# Side-chain changes in a minibinder against a Burkholderia diguanylate cyclase

The target is a diguanylate cyclase from Burkholderia sp. PAMC 26561.

Target sequence: MEAVRKPVVLRDVSERKISSDELTRLLTTDHLTGAMNRAHFFKVAEKEVARSKRSGKSLSFVMIDADHFKKINDTAGHQAGDKVLERIVAEARRSLRSIDVIARLGGEEFCLMLPGTSADGAALIAERIRATIEASRIDTAVGEQVVTVSLGCASLSHALASMHDLLAAADKSLYAAKAAGRNRVAD

Starting binder: PRPKGQPPTEEEAAELERIQDRWFEISDAYHALLAEMKENGESEESYARQAELLDEFLPLLARYQAYQ

Computed backbone of the complex, before any changes:
Amino acid sequence: MEAVRKPVVLRDVSERKISSDELTRLLTTDHLTGAMNRAHFFKVAEKEVARSKRSGKSLSFVMIDADHFKKINDTAGHQAGDKVLERIVAEARRSLRSIDVIARLGGEEFCLMLPGTSADGAALIAERIRATIEASRIDTAVGEQVVTVSLGCASLSHALASMHDLLAAADKSLYAAKAAGRNRVAD
Amino acid sequence: PRPKGQPPTEEEAAELERIQDRWFEISDAYHALLAEMKENGESEESYARQAELLDEFLPLLARYQAYQ
């Protein structure tokens, strides 16, 4: 959680005003879900990988994808799909610390960055998130929907030493989770 | 580097105004990009544009905060 800063009020031109905090939020967050956006995530994650390598502390990534998301949109409408995405972020945050990050990287794809978290810790957090989302019921215009996610974990190591290595490994694990039947964690 | 809390010099005030003008341009460009993405969908090009606007904004913010 960032500390609240005094907003910078820009010059009023025909009632146009924007604070520095508002512009920062605009440029760094996904407005549907409140997750960090893709551009900001890559900057933050690159810095955290470097920091973790210098300190020797653990760092894990968890890639998350909503199972059958296209089908939900097709059968229940895009507003239902939007509710699913909002719920994924809300439920994931219940399992995350304030220093943990959830970002939306694409349409139905999210990534967690978990500083100081080992591979075993990441798998436990991922499984808790999976179970919580599965138990969550989403009310839509066409009735209650059951949603699941598939998750793939990767952790900083000698073999996975960059942000791109971690993302690629987590994505590979996510693919394995989907191939094994979805609604599961792979690491 | 100027101690915080002192009023800006004339040159510093002009620089702060130029930064604020650029912030309006960045805000307008970003809103236009979001509208285009909503209409036409997300792409690698749209992601690259988001990153470019953020890359321009963050150094300007840091310079502005240094005057505070």
């Amino acid at each position: 959680m960032e500390a609240v800063r005094k907003p910078v009020v820009l010059r009023d031109v025909s009632e146009r005003k924007i604070s520095s905090d508002e512009l920062t939020r605009l440029l760094t967050t996904d407005h549907l879900t409140g997750a960090m956006n893709r551009a900001h995530f890559f900057k933050v994650a690159e810095k955290e990988v470097a920091r973790s390598k210098r300190s020797g502390k653990s760092l894990s990534f968890v890639m998350i994808d909503a199972d059958h998301f296209k089908k939900i949109n097709d059968t229940a409408g895009h507003q239902a799909g939007d509710k699913v995405l909002e719920r994924i972020v809300a439920e994931a945050r219940r399992s995350l610390r304030s220093i943990d990050v959830i970002a939306r990287l694409g349409g139905e794809e999210f990534c967690l960055m978990l500083p100081g978290t080992s591979a075993d810790g990441a798998a436990l957090i991922a499984e808790r998130i999976r179970a919580t989302i599965e138990a969550s019921r989403i009310d839509t215009a066409v009735g209650e929907q059951v949603v699941t996610v598939s998750l793939g974990c990767a952790s900083l190591s000698h073999a996975l030493a960059s942000m791109h290595d971690l993302l690629a490994a987590a994505d590979k694990s996510l693919y394995a989770a989907k191939a094994a039947g979805r609604n599961r964690v792979a690491d | 580097p100027r101690p915080k809390g002192q009023p800006p010099t004339e040159e510093e005030a002009a620089e702060l105004e130029r930064i604020q003008d650029r912030w309006f341009e960045i805000s307008d460009a970003y809103h236009a990009l979001l509208a285009e993405m909503k209409e036409n969908g997300e792409s690698e090009e749209s992601y690259a544009r988001q990153a470019e606007l953020l890359d321009e904004f963050l150094p300007l913010l840091a310079r502005y905060q240094a005057y505070q």

All structures here are computed, and the effect of each swap is inferred from a predicted interface rather than measured.

## The second helix and the binder's loops

The first round makes the swap L61->F in the binder's second helix, where leucine only grazes target S20 and T24. When this swap is modeled, the complex is strongly destabilized relative to the starting design. No reliable binding arrangement emerges, so the new ring's contacts cannot be read. The position may be more sensitive to side-chain shape than its light contacts suggest.

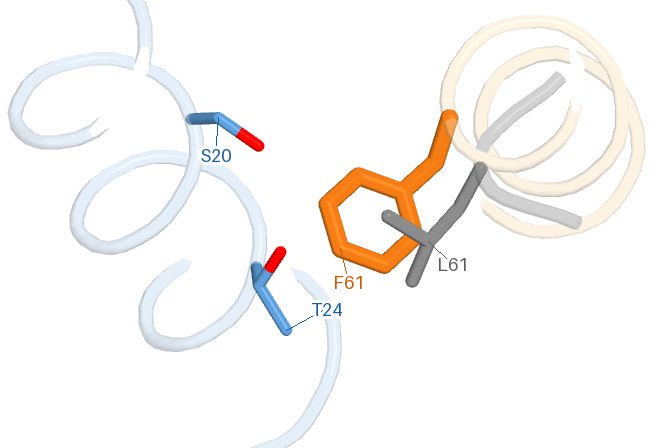
The L61->F swap beside target S20 and T24, with the old side chain in gray, the new one in orange and target residues in blue. Throughout, dashed lines are the polar contacts of just the one model drawn; a bond that most other predictions lack is treated as absent in the text.

The next round tries L61->Y at the same lightly touching leucine. Put simply, the swap is predicted to make the binder stick far less tightly than the starting design. Again the model cannot place the binder with confidence. A hydroxyl that could hydrogen bond to serine or threonine apparently does not make up for losing leucine.

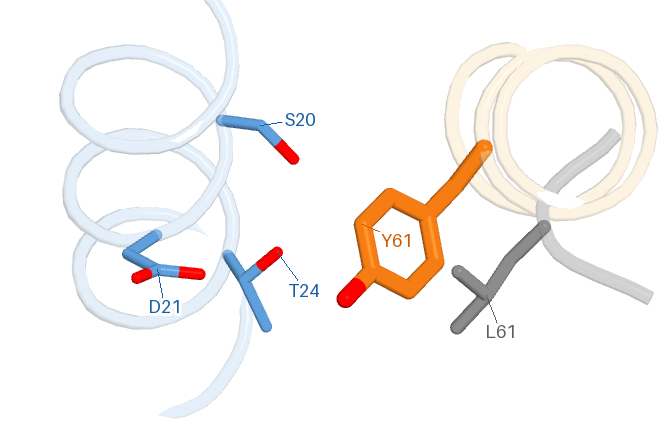
The L61->Y swap with target S20, D21 and T24.

Round 3 combines P8->Y and F57->Y. Binder P8 lies in a loop without steady target contact, while F57, in the second helix, rests against target L23, T24 and L27. Owing to these swaps, the predicted interaction is reinforced, and this design becomes the current lead. Y57 keeps the ring's packing and adds hydrogen bonds to target T24 and the backbone of S20. Y8 lies against target V8 and forms a backbone-to-backbone hydrogen bond with K6. Tyrosine plausibly suits position 57 because the patch offers both nonpolar surface and polar partners, but either swap could account for the gain.

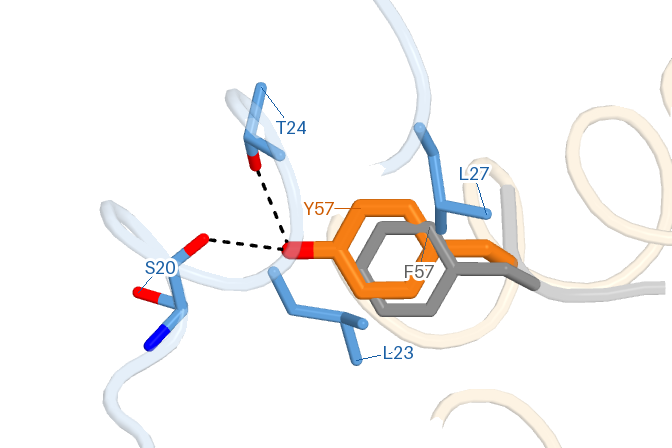
The F57->Y swap with target S20, L23, T24 and L27.

Round 4 introduces E42->K in a binder loop, where glutamate just brushes target G106. Binding is examined for this variant, and the predicted result is a large loss relative to the current lead. The lysine finds no steady partner. Reversing the charge may be unfavorable in a region that includes target R38, although so slight a contact does not explain the size of the loss.

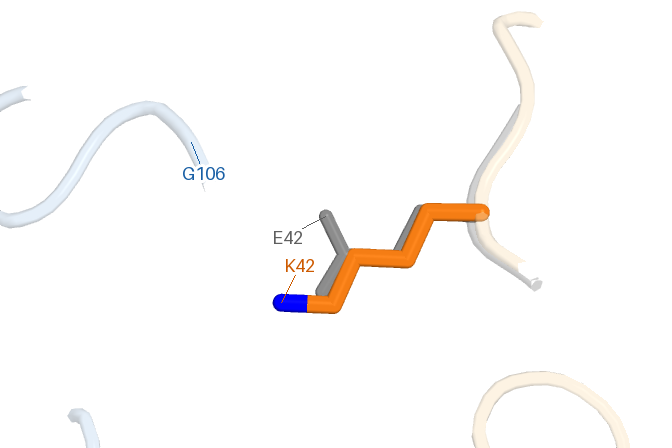
The E42->K swap with target G106.

Round 5 pairs P7->E with L54->K. The backbone of binder P7, in a loop, hydrogen bonds to target R5, and L54, in the second helix, nestles among target L27, A39, H40 and K43. After these swaps, the binder is expected to show a large loss in affinity relative to the current lead. It has no dependable modeled position. Putting a positive charge into a packed site beside target K43 is a likely cause, though removing the proline may also contribute.

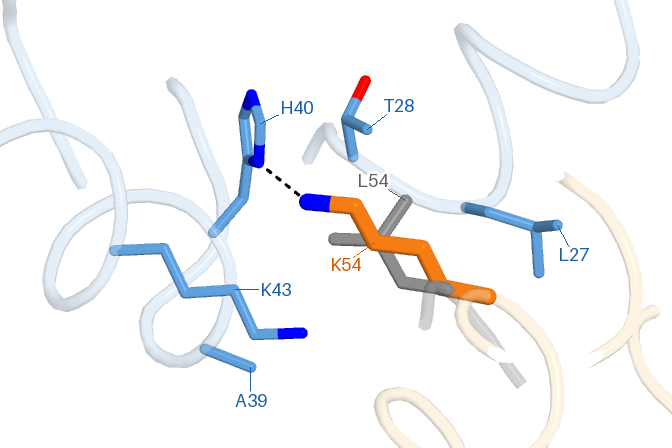
The L54->K swap with target L27, T28, A39, H40 and K43.

## The first helix and the contact with target R38

Round 6 examines E12->D and S27->I, both in the first helix. Binder E12 forms a salt bridge with target R5, and S27 lightly touches target I18, L23 and L26. Predicted binding is greatly diminished by the pair. The shorter D12 has no steady contact, while I27 presses against target I18 and L23. The binder shifts, so that its Y30 gains a hydrogen bond to the backbone of target L26 and its F24 loses its packing against target I18. The branched isoleucine may fit awkwardly, or the lost salt bridge may matter; this round cannot separate the two.

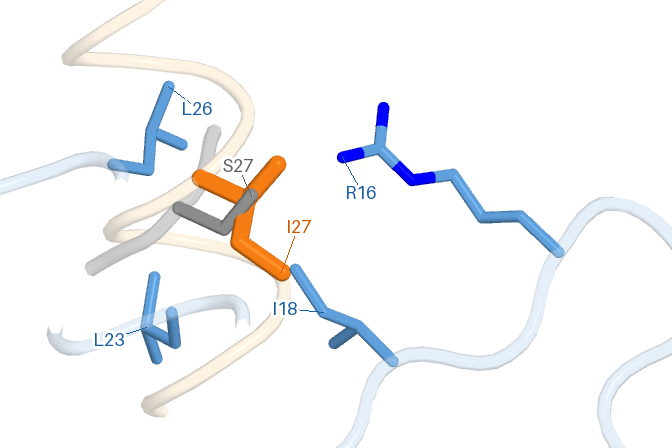
The S27->I swap with target R16, I18, L23 and L26.

Round 7 makes E10->R in the first helix and Y47->F in the second. Binder E10 forms a salt bridge with target K6, and Y47 lies along target R38. When the pair is modeled, the stability of the complex is essentially unaffected, and the current lead is retained. R10 has no steady contact, F47 still lies along target R38, and binder E42 gains a hydrogen bond to the backbone of target G107. Unless opposing effects cancel, neither the salt bridge nor the tyrosine hydroxyl seems essential.

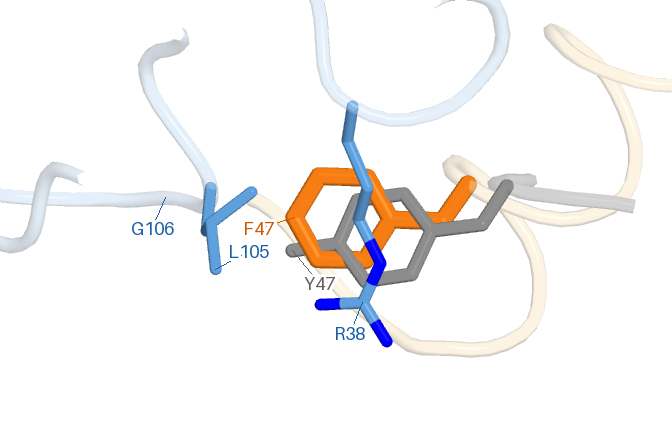
The Y47->F swap with target R38, L105 and G106.

Round 8 tests H31->Y in the first helix, where histidine leans on target L26. In plain terms, the binder is predicted to hold the target less tightly than the current lead does. Tyrosine keeps the contact with target L26, but the binder moves. The larger ring may require an adjustment that suits the rest of the interface less well.

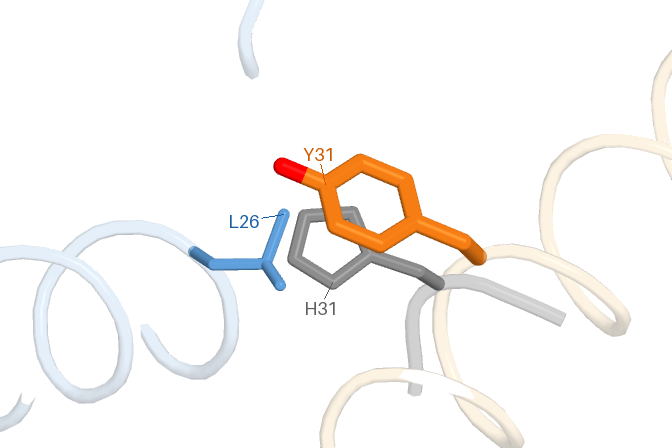
The H31->Y swap with target L26.

## The second helix and the loop before it

Round 9 makes L58->H at a binder leucine that sits against target K43. Because of this swap, the modeled interaction is severely undermined, and no trustworthy arrangement is found. Much of a lysine side chain is hydrocarbon, and leucine probably covers that stretch better than a polar ring can.

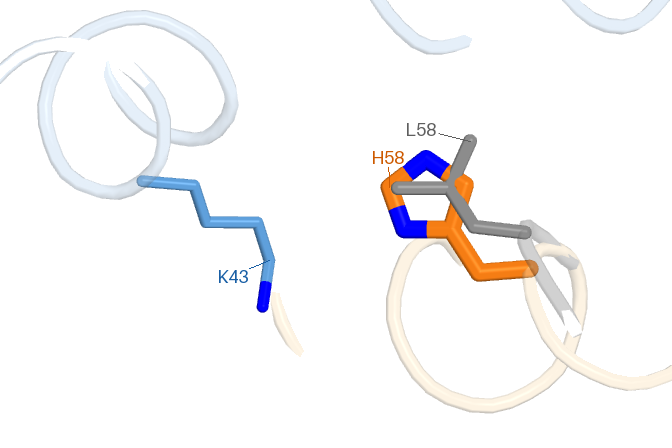
The L58->H swap with target K43.

Round 10 combines E42->Y and L61->M. The binder's glutamate skims target G106, and its leucine skims target S20 and T24. For this variant, the computed result is a large loss of binding relative to the current lead. Y42 makes only faint contact with target D30 and R104, M61 settles against target S20, and binder S27 gains packing with target L23. These contacts do not explain the loss. Both positions have already proved sensitive to single swaps, so either could be responsible.

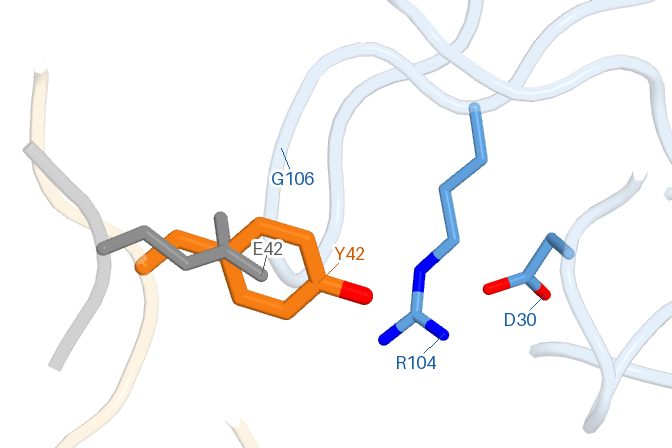
The E42->Y swap with target D30, R104 and G106.

Round 11 tries L61->V, shortening the binder side chain next to target S20 and T24. After the swap, predicted affinity falls far below that of the current lead. The model yields no convincing placement. Since both smaller and larger residues fare badly, excess bulk cannot be the whole explanation. Leucine's particular shape may help to seat the helix or support the binder's own fold.

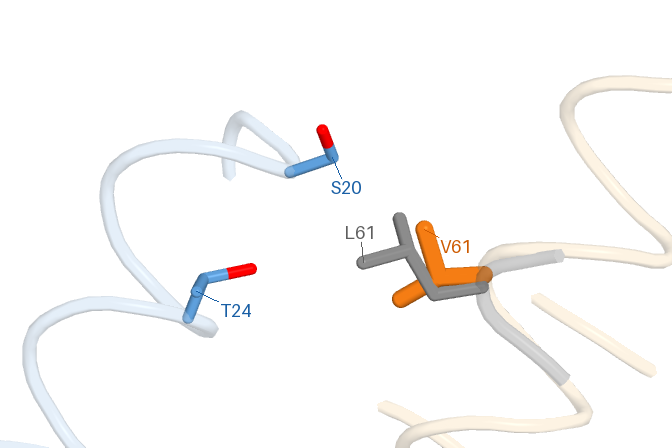
The L61->V swap with target S20 and T24.

## Along the first helix

Round 12 examines E17->Y, at a binder glutamate with no steady target contact. Predicted binding is about the same, and the swap is not carried forward. The tyrosine lies against target R11, as aromatic rings often do with arginine, but this added contact appears to be worth little.

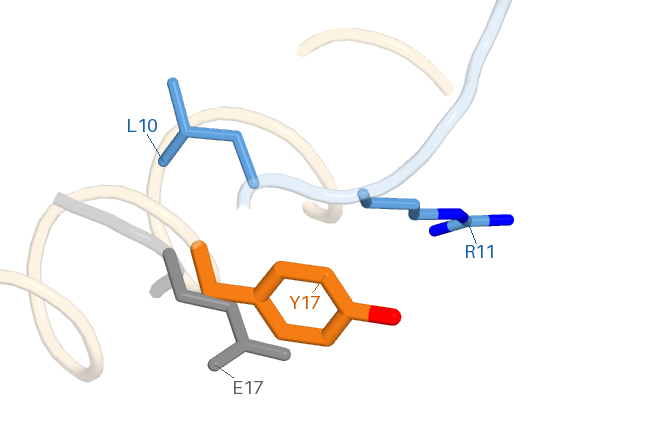
The E17->Y swap with target L10 and R11.

Round 13 makes E10->D, shortening the binder side chain that forms a salt bridge with target K6. When the swap is modeled, the complex is stabilized, and this variant becomes the current lead. D10 has no steady target contact in this model, so the contacts do not explain the gain. Together with round 7, the result suggests that the bridge to target K6 is dispensable.

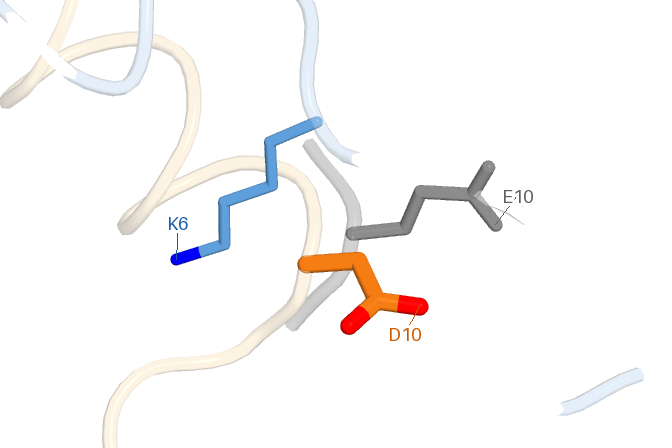
The E10->D swap with target K6.

Round 14 tests W23->M, where the binder's tryptophan covers target S20 and L23. Simply stated, the swap is expected to loosen the binder's grip relative to the current lead. Methionine only just reaches target L23, although binder S27 gains packing against that residue. A slender, flexible chain probably cannot replace the broad surface of the indole ring.

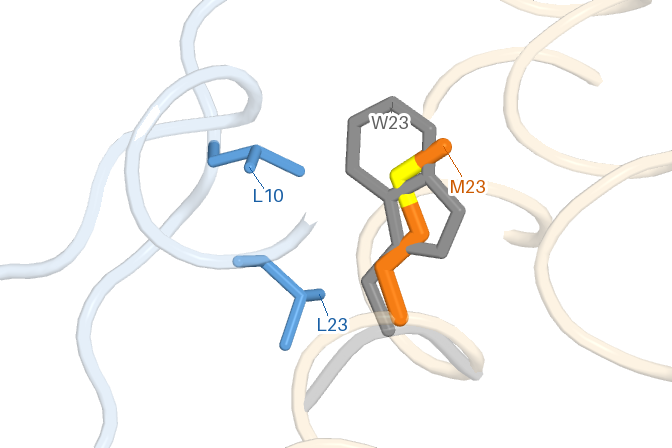
The W23->M swap with target L10 and L23, the old binder laid onto the new pose.

Round 15 makes S27->K at the binder serine that lightly touches target I18, L23 and L26. Due to this swap, the predicted interaction is reinforced, and the variant becomes the current lead. The lysine's hydrocarbon stretch lies against target I18 and L23, and its charged tip forms a salt bridge with target E22. Isoleucine reached the same nonpolar pair in round 6, so lysine's advantage may lie in its flexibility and charge, though the accompanying swap in that round clouds the comparison.

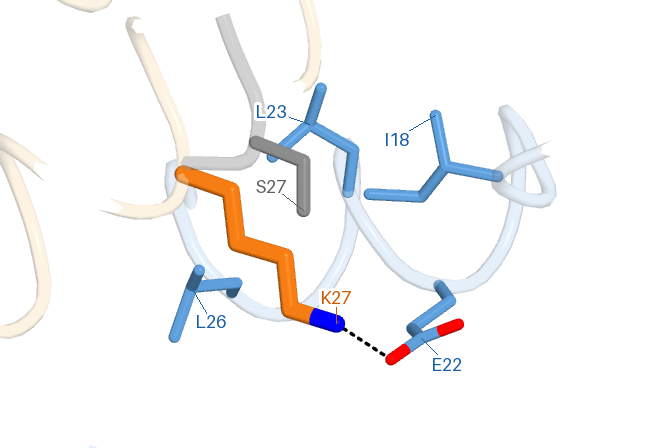
The S27->K swap with target I18, E22, L23 and L26.

## What the target asks of a binder

The best design overall carries P8->Y, E10->D, S27->K and F57->Y. Its interface is modeled with confidence, and its predicted binding is far better than that of the starting design.

Final binder: PRPKGQPYTDEEAAELERIQDRWFEIKDAYHALLAEMKENGESEESYARQAELLDEYLPLLARYQAYQ

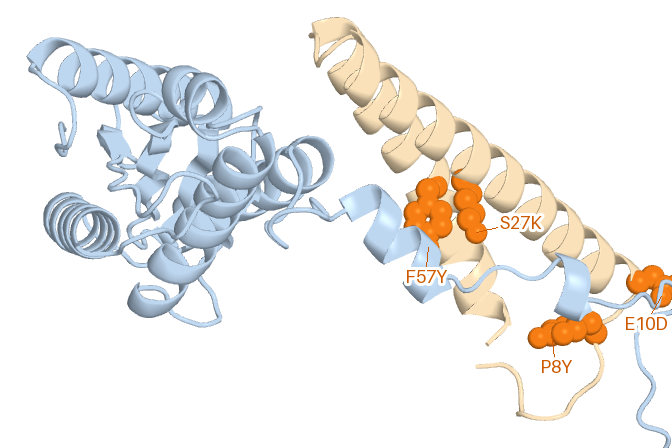
The whole final complex, with the target in pale blue, the binder in pale orange and side chains that differ from the start as orange spheres.

The predictions favor broad coverage of the target's nonpolar I18, L23, L26 and L27. In the first helix, binder W23, F24, I26, Y30 and H31 provide it, with tryptophan preferred to methionine at 23 and histidine to tyrosine at 31. Position 27 favors a long, positively charged side chain that crosses this patch to reach target E22. In the second helix, Y57 combines packing with hydrogen bonds to target S20 and T24, although it was only tested alongside Y8.

Around target A39, H40 and K43, the predictions favor keeping leucines at binder positions 54 and 58, with an aromatic ring at 47 against target R38. Binder E44 and D55 form salt bridges with target R38 and K43, respectively, but were never varied. At binder position 10, aspartate is preferred to glutamate for reasons that remain unclear.

The predictions argue against polar or charged replacements for the packed leucines, and against replacing binder L61 or E42, even though both make only light contact with the target.